# Nanobody design against a Brevundimonas PqqD family protein

Target, a PqqD family protein from Brevundimonas: MNVSETFVADPEVVASEVDGGAALLDLRSSQYYGLNPVGAFVWDQIQTPKTLDALASAVADAFDVGVSDCRADIARLLEDFASAGVVQRHA

Starting nanobody, numbered sequentially along the chain: EVQLQASGGGLVQPGGSLRLSCAASGISVGIRDMSWYRQAPGKQREVVATIYSNGRTDYQDSVEGRFTISRDMAKNTVYLQMNSLKPEDTAVYFCNAYLPFSGIVEYWGQGTQVTVSS

A model of the two together, with the target as the first chain:
């Protein structure tokens, strides 16, 4: 994952809030995915294109974690989104 | 490399207390939902307590009121305070980290033995 790469939610994926987290439905495949509170927050942020560093900074501020401490977890989350096909990524 | 190191187990009499620690590296305990599981001999692993990334907690009915899960973000560590221990709490205790996506347990720590006997 390079520094300038951006991630944005695929427009065919719809979300609803579920008790602090979120549920995603991919309208193309009818696949359903659960998100914890941080996952739901990241999903809200990527309704517009964001880099990993921008997302890590936003999460660090919102959840009171060090940005260096959370970057690896956010990178993995973005890779999981990409593997599930729920985001578009642009280099 | 991700590591979850559980410690703080031991031998204690019924009614006693122990505090378990789970030091994490390679992941953030503030980002991941974190749980304590336990496994008694001949039994399946069972979830004991969970702390979610937003700070909410859930407990197994048999431990609610006696056990408290907590975390220290600065130390990247999760705790389980166990009070009023009973012989049925005897087990190996494990800490776990969940994926923020799909809620699957991704990492299992090494366990720490808790023995409650008279």
């Amino acid at each position: 994952m390079n520094v300038s790469e951006t991630f944005v939610a695929d427009p065919e994926v719809v979300a609803s809030e579920v008790d602090g987290g979120a549920a995603l439905l991919d309208l193309r495949s009818s696949q359903y995915y659960g998100l914890n509170p941080v996952g739901a927050f990241v999903w809200d942020q990527i309704q517009t294109p964001k880099t990993l560093d921008a997302l890590a900074s936003a999460v660090a501020d919102a959840f009171d974690v060090g940005v260096s401490d959370c970057r690896a977890d956010i990178a993995r989350l973005l890779e999981d989104f990409a593997s599930a096909g729920v985001v578009q990524r642009h280099a | 490399e991700v590591q979850l190191q559980a410690s703080g187990g031991g031998l204690v009499q019924p009614g006693g207390s122990l505090r378990l620690s789970c030091a994490a590296s390679g992941i953030s305990v503030g980002i991941r939902d974190m749980s304590w599981y336990r496994q008694a001999p001949g039994k399946q692993r069972e979830v004991v307590a969970t702390i979610y990334s937003n700070g909410r907690t859930d407990y197994q009915d048999s431990v609610e009121g006696r056990f408290t899960i907590s975390r220290d973000m600065a130390k990247n560590t999760v705790y389980l305070q166990m009070n009023s221990l009973k012989p049925e709490d005897t087990a190996v205790y494990f800490c776990n980290a969940y994926l923020p996506f799909s809620g699957i347990v991704e990492y299992w720590g090494q366990g720490t033995q808790v023995t409650v006997s008279s």

All structures and binding outcomes here are computed predictions, not measurements.

## Round 1: N54V+Y107F

N54V+Y107F ranks far lower than the starting design, which remains the parent sequence. In the parent, N54 in CDR2 rests against target P37, and Y107 in CDR3 only grazes target R76. Both substitutions remove a polar group, but the variant has no reliable pose, so the contacts cannot explain the loss.

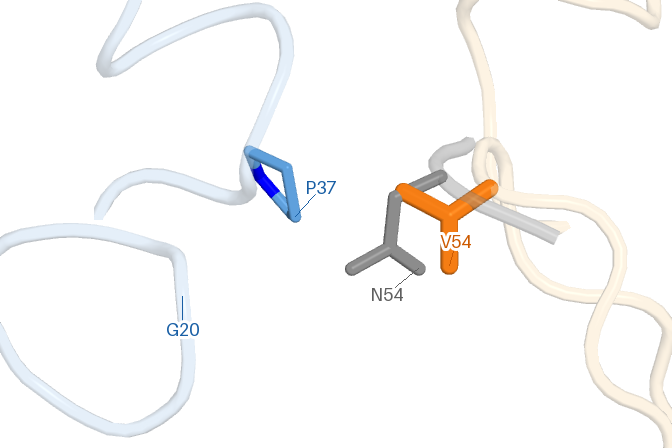
N54V near target G20 and P37, with the old side chain in gray, the new one in orange and target residues in blue. Only one of the repeated predictions is pictured each time, with dashes for its possible hydrogen bonds; only those that persist from model to model count as bonds in the text.

## Round 2: S53V+Y107F

With S53V+Y107F, predicted binding is greatly reduced, and the pair is dropped. S53 in CDR2 hydrogen-bonds to target N36 and to the backbone of target V38. Valine lacks the hydroxyl and instead lies against target P37, V38 and F63. Binder D33 also loses its hold on target N36, and binder I31 leaves target C70. Since F107 brushes target R76 just as tyrosine does, the disrupted polar network is the likelier cause.

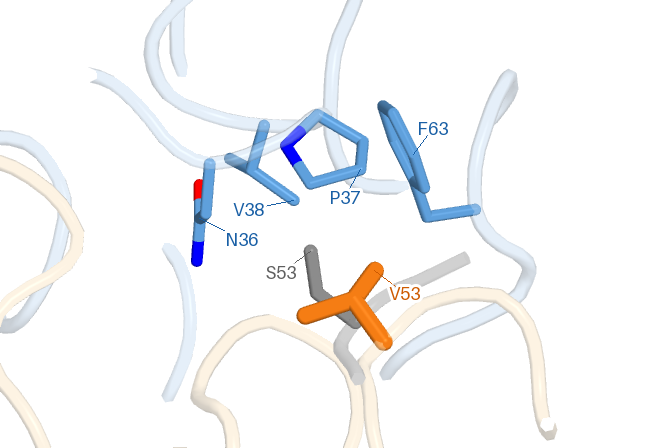
S53V beside target N36, P37, V38 and F63.

## Round 3: D33N+S53T

D33N+S53T is strongly disfavored by the calculation and is not kept. Binder D33 in CDR1 and S53 both hydrogen-bond to target N36 in the parent. The substitutions are conservative, one removing a charge and the other adding a methyl group, yet no dependable pose emerges. The site may need an exact fit, though neither change is tested alone.

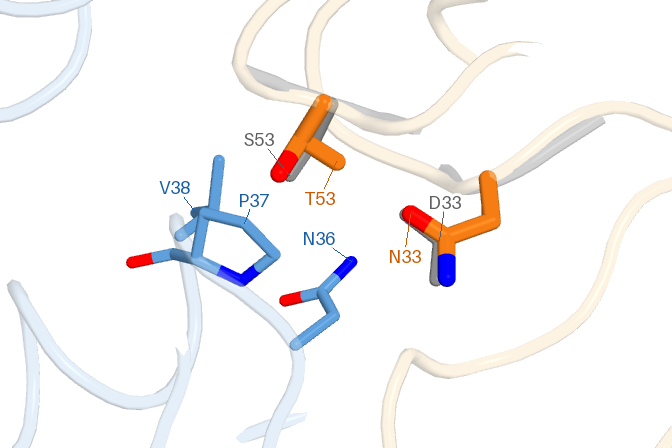
D33N and S53T, laid onto the parent pose, with target N36, P37 and V38.

## Round 4: I31E+F101L

I31E+F101L makes a far poorer predicted binder, so the parent stands. I31 in CDR1 nestles against target V38, C70 and D73, while F101 in CDR3 fills a largely hydrophobic pocket formed by target Y33, L35, D80, F81 and A84. Glutamate would put a negative charge near target D73, and leucine would cover less of the pocket. With the variant's pose uncertain, both explanations are inferences.

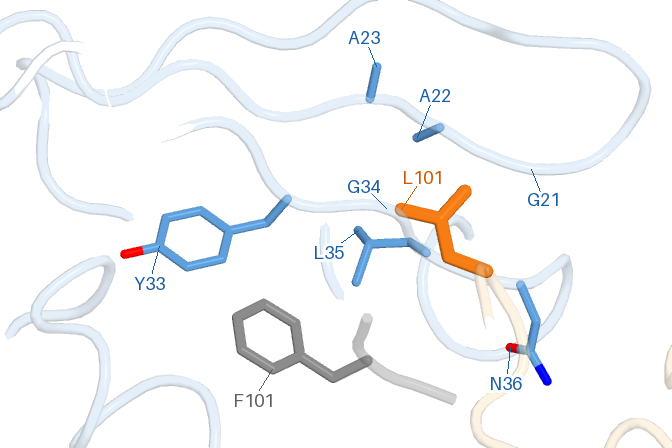
F101L, laid onto the parent pose, with target G21 to A23 and Y33 to N36.

## Round 5: D33H+F101N

D33H+F101N is expected to reduce affinity sharply and is discarded. Histidine replaces the small carboxylate that bonds to target N36, and asparagine brings a polar amide to the pocket that suits a phenyl ring. Either could be costly, but the model finds no trustworthy pose to tell them apart.

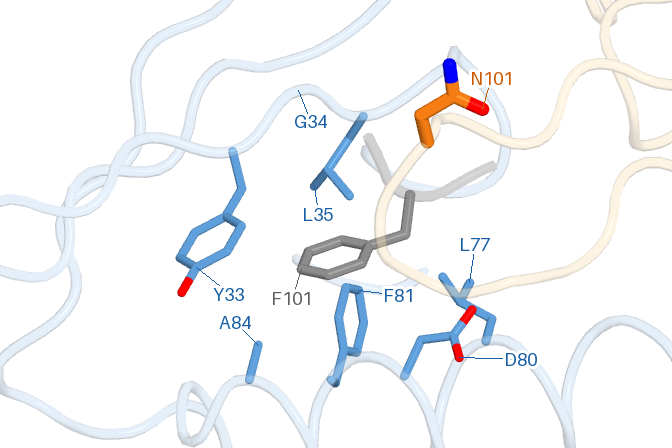
F101N, laid onto the parent pose, among target Y33, G34, L35, L77, D80, F81 and A84.

## Round 6: R56K+Y107S

After R56K+Y107S, predicted binding is essentially unchanged, and the parent is retained. R56 in CDR2 hydrogen-bonds to the backbone of target D19, in a loop, whereas the shorter lysine makes no lasting contact. S107 likewise gives up tyrosine's light touch on target R76. Both contacts appear dispensable.

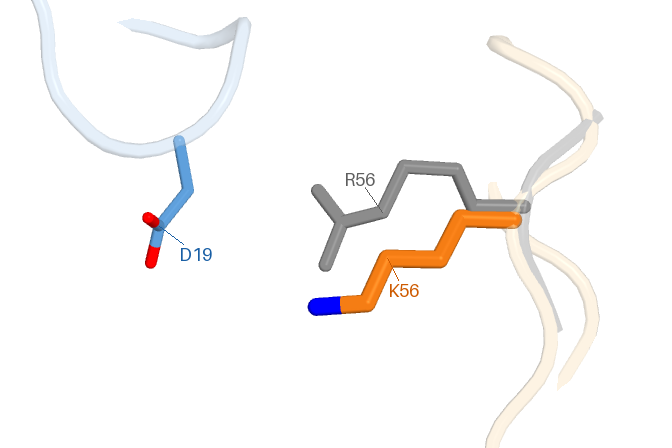
R56K near target D19.

## Round 7: S28H+L99N

S28H+L99N ranks higher and becomes the parent sequence. Position 28 in CDR1 keeps its backbone hydrogen bond to target D73, and the histidine ring adds packing against target V65 and D69, which serine does not reach. N99 in CDR3 skims target D80 much as leucine does.

Elsewhere, the backbone of binder G26 gains a hydrogen bond to target R76, while binder E106 loses its salt bridge to that arginine and binder S102 loses its backbone bond to target G34. The broader CDR1 contact plausibly outweighs these losses, although the two substitutions are not separated.

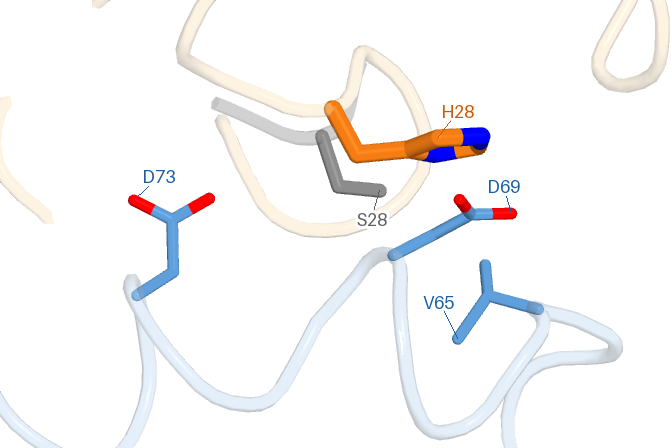
S28H with target V65, D69 and D73.

## Round 8: I27F+F101Y

I27F+F101Y ranks far below the new parent and is set aside. I27 in CDR1 lies at the fringe of target D73 and R76, where phenylalanine would add bulk. Tyrosine at 101 keeps the ring but adds a hydroxyl that the pocket may not accommodate. The prediction settles on no clear pose, leaving the cause open.

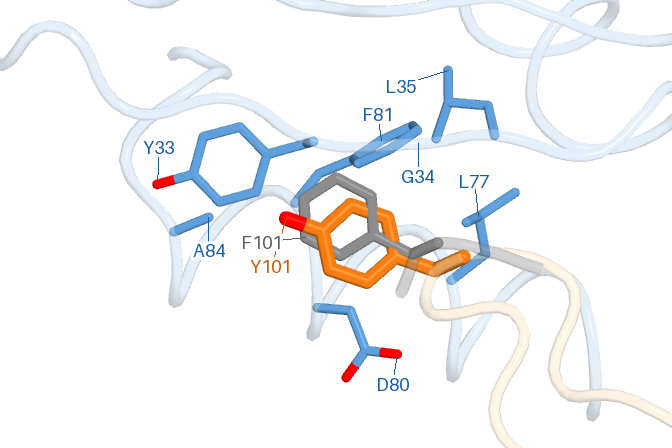
F101Y with target Y33, G34, L35, L77, D80, F81 and A84.

## Round 9: I31W+Y107W

The calculation strongly disfavors I31W+Y107W, and neither substitution advances. Y107 has no persistent target contact in this parent, whereas I31 fits against target V38, C70 and D73 and bonds through its backbone to target N36. An indole may be too large for that space, but there is no reliable pose to confirm a clash.

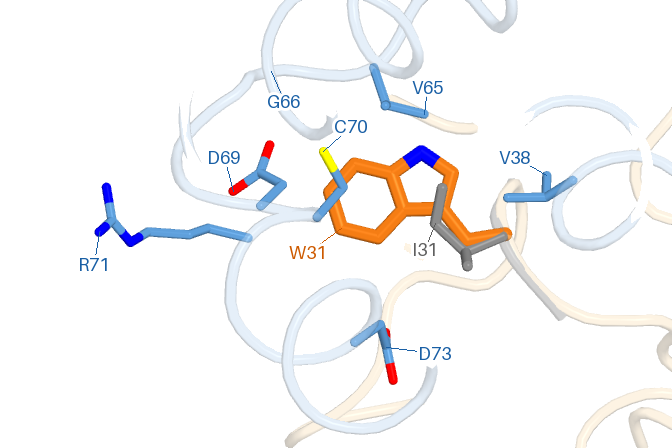
I31W, laid onto the parent pose, with target V38, V65, G66, D69, C70, R71 and D73.

## Round 10: D33S+F101Y

For D33S+F101Y, predicted binding is again greatly reduced, and the parent stays. Serine may be too short to reproduce the bond from binder D33 to target N36, and tyrosine again adds polarity at the pocket. The variant cannot be placed with confidence, so the share of each is unknown.

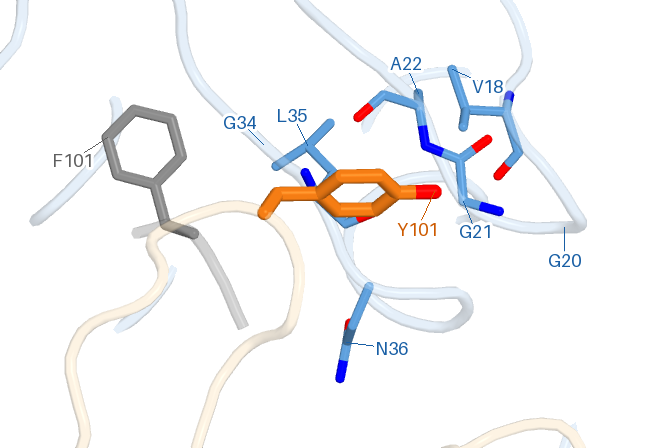
F101Y, laid onto the parent pose, with target V18, G20, G21, A22, G34, L35 and N36.

## Round 11: R32G+F101I

R32G+F101I is a much poorer predicted binder and is not adopted. R32 in CDR1 forms a salt bridge with target D73, though it sits near the like charge of target R76. Glycine only grazes target N36 and may loosen the loop. I101 stays in the pocket, reaching target L77 but losing A84. Binder P100 also gains target L77, and binder S102 bonds to target G34, yet these additions apparently cannot offset the loss of the arginine and the ring.

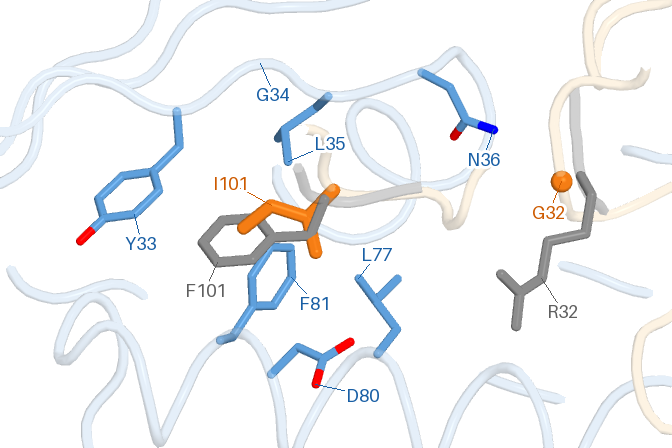
R32G and F101I with target Y33 to N36, L77, D80 and F81.

## Round 12: P100Y+F101Y

P100Y+F101Y is expected to reduce affinity substantially and goes no further. Y100 in CDR3 preserves proline's backbone bond to target N36, packs against target V38, D73 and L77, and hydrogen-bonds to D73. However, Y101 holds only target L35 and D80, losing Y33, F81 and A84. Binder S102 regains target G34, but binder I31 loses its bond to target N36. New contacts next door seem a poor exchange for a well-filled pocket.

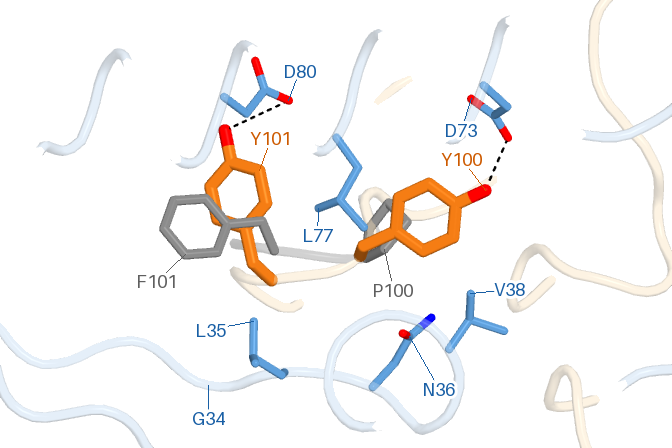
P100Y and F101Y with target G34, L35, N36, V38, D73, L77 and D80.

## Round 13: I27W+S53V

I27W+S53V ranks far lower and is dropped. W27 leans on target D73, which isoleucine hardly reaches, but binder H28 loses its backbone bond to that residue. V53 trades serine's hydrogen bond to the target V38 backbone for nonpolar contact with target P37, V38 and F63. As in round 2, binder D33 lets go of target N36, which suggests that valine here disturbs the neighboring polar contacts.

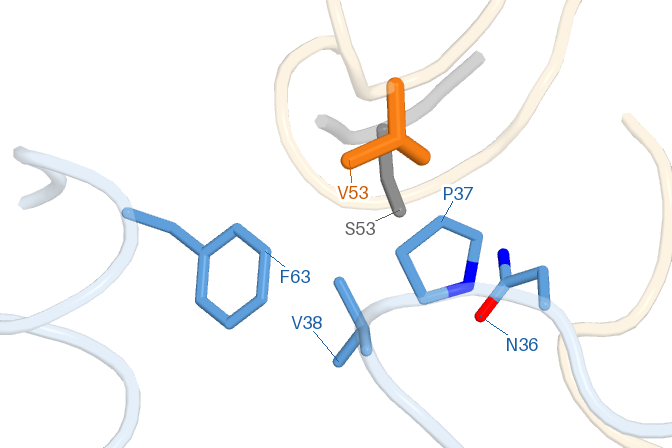
S53V with target N36, P37, V38 and F63.

## Round 14: R32Y+G103A

With R32Y+G103A, predicted binding is improved, and this variant becomes the parent sequence. Y32 gives up the salt bridge but packs against target D73 and hydrogen-bonds to target R76. A neutral side chain plausibly suits these oppositely charged helix residues, since it is repelled by neither. A103 in CDR3 lightly touches target G34, where glycine makes no stable contact, and binder S102 recovers its backbone bond to that residue. Binder H28 loses target D69. Either substitution, or both, could account for the gain.

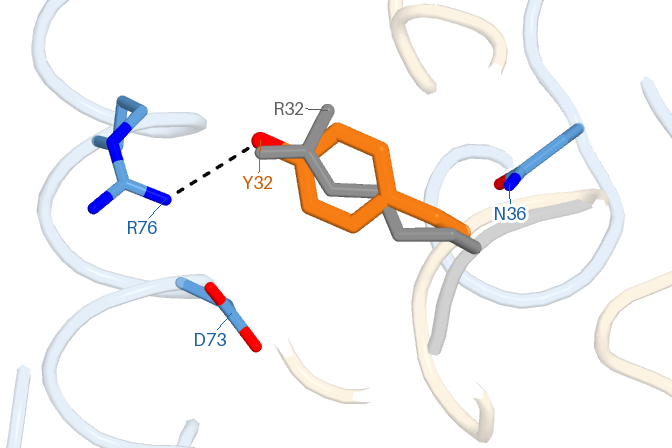
R32Y with target N36, D73 and R76.

## Round 15: Y32D+S53T

Y32D+S53T is heavily disfavored by the calculation, so the round 14 parent stands. Aspartate at 32 removes the ring and would bring a like charge toward target D73. Threonine at 53 retains a hydroxyl, but its branch may crowd target V38. As in round 3, which also includes S53T, no credible pose is available to test these ideas.

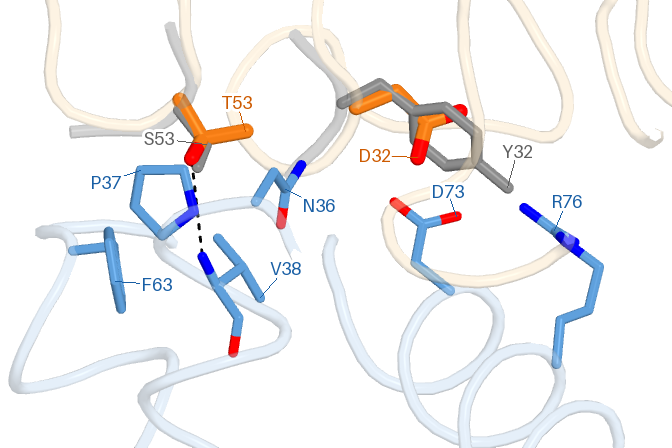
Y32D and S53T with target N36, P37, V38, F63, D73 and R76.

## Round 16: I104G+V105L

I104G+V105L is expected to enhance affinity and is carried forward as the parent sequence. Neither CDR3 position contacts the target consistently beforehand. Afterward, G104 just brushes target D80 and L105 still makes no lasting contact, so the effect is probably indirect, perhaps through a change in loop shape.

Binder P100 and F101 now both pack against target L77, and binder S53 regains its hydrogen bond to target N36. In exchange, binder Y32 loses target D73 and R76, and F101 loses a backbone bond to target G34. Fuller hydrophobic packing may matter more than the contacts surrendered.

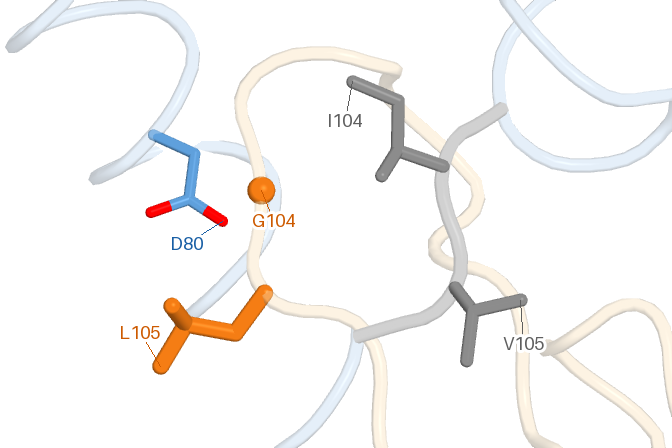
I104G and V105L near target D80, with the old binder laid onto the new pose.

## Round 17: I27V+F101I

I27V+F101I is a poorer predicted binder and is not kept. V27 stays at the edge of target D73 and R76, like isoleucine. I101 retains most of the pocket but, as in round 11, misses target A84. Binder Y32, N99 and P100 gain contacts with target R76, D80 and N36, respectively. These do not compensate, which suggests that the reach of the flat phenyl ring matters.

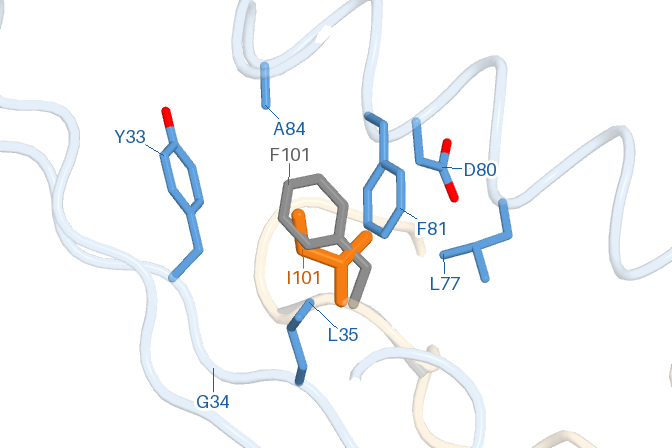
F101I among target Y33, G34, L35, L77, D80, F81 and A84.

## Round 18: F101L+Y107S

F101L+Y107S ranks lower, leaving the parent in place. L101 keeps target Y33, L35, D80 and F81 but loses L77 and A84, while S107 drops a marginal contact with target R76. Binder Y32 recovers target D73 and R76, and binder P100 gains packing on target N36, without making up the difference. Because Y107S is part of the neutral pair in round 6, the underfilled pocket is the more likely cause.

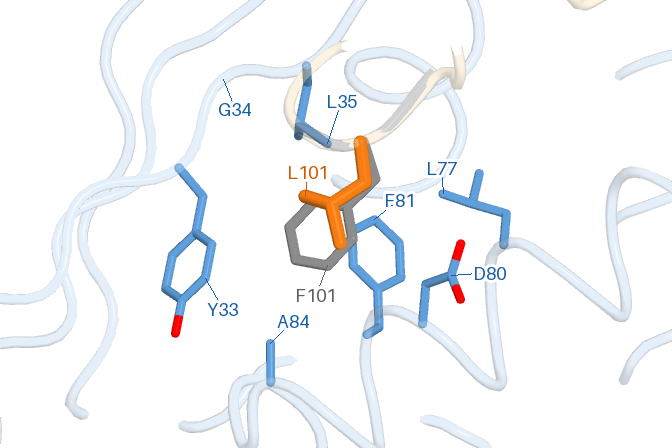
F101L among target Y33, G34, L35, L77, D80, F81 and A84.

## The final design and what the target wants

The best design is the round 16 variant, carrying S28H+R32Y+L99N+G103A+I104G+V105L. It ranks far higher than the start, and its interface is predicted with confidence.

Final sequence: EVQLQASGGGLVQPGGSLRLSCAASGIHVGIYDMSWYRQAPGKQREVVATIYSNGRTDYQDSVEGRFTISRDMAKNTVYLQMNSLKPEDTAVYFCNAYNPFSAGLEYWGQGTQVTVSS

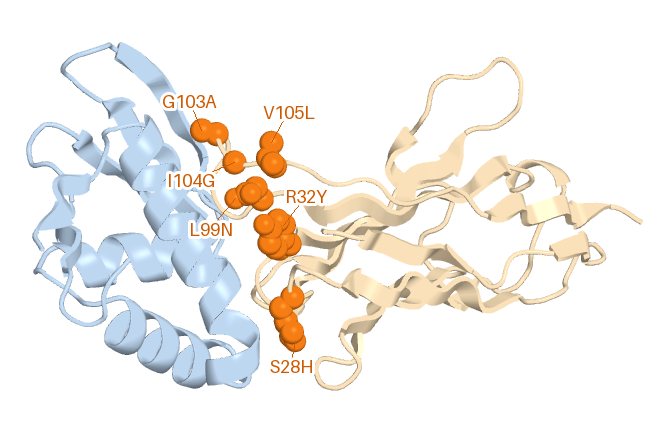
The final complex, with the target in pale blue, the binder in pale orange and side chains that differ from the start as orange spheres.

The predictions favor phenylalanine at binder position 101, spanning target Y33, L35, L77, D80, F81 and A84. Every variant with a smaller or more polar residue there ranks lower, though each carries a second substitution. Around it, binder P100 and S102 make backbone bonds to target N36 and G34, and binder A103 packs on target Y33.

At target N36 and the helix residues just after it, the calculation prefers the original binder residues: a small acid at D33, an unbranched hydroxyl at S53, a medium-sized hydrophobe at I31, and N54 against target P37. The predictions argue against trading these hydrogen bonds for nonpolar contact, and against charge or bulk at 31.

Along the target helix bearing D73 and R76, the favored design uses backbone bonds from binder G26 and H28, with the histidine ring on target V65. Tyrosine is the preferred residue of those tried at binder 32, although its contacts come and go. Variants with glycine or aspartate there, or with an aromatic at binder 27, rank far lower. Binder R56 and Y107 appear to contribute little, while the CDR3 positions 103 to 105 offer room for changes that may help the loop seat F101.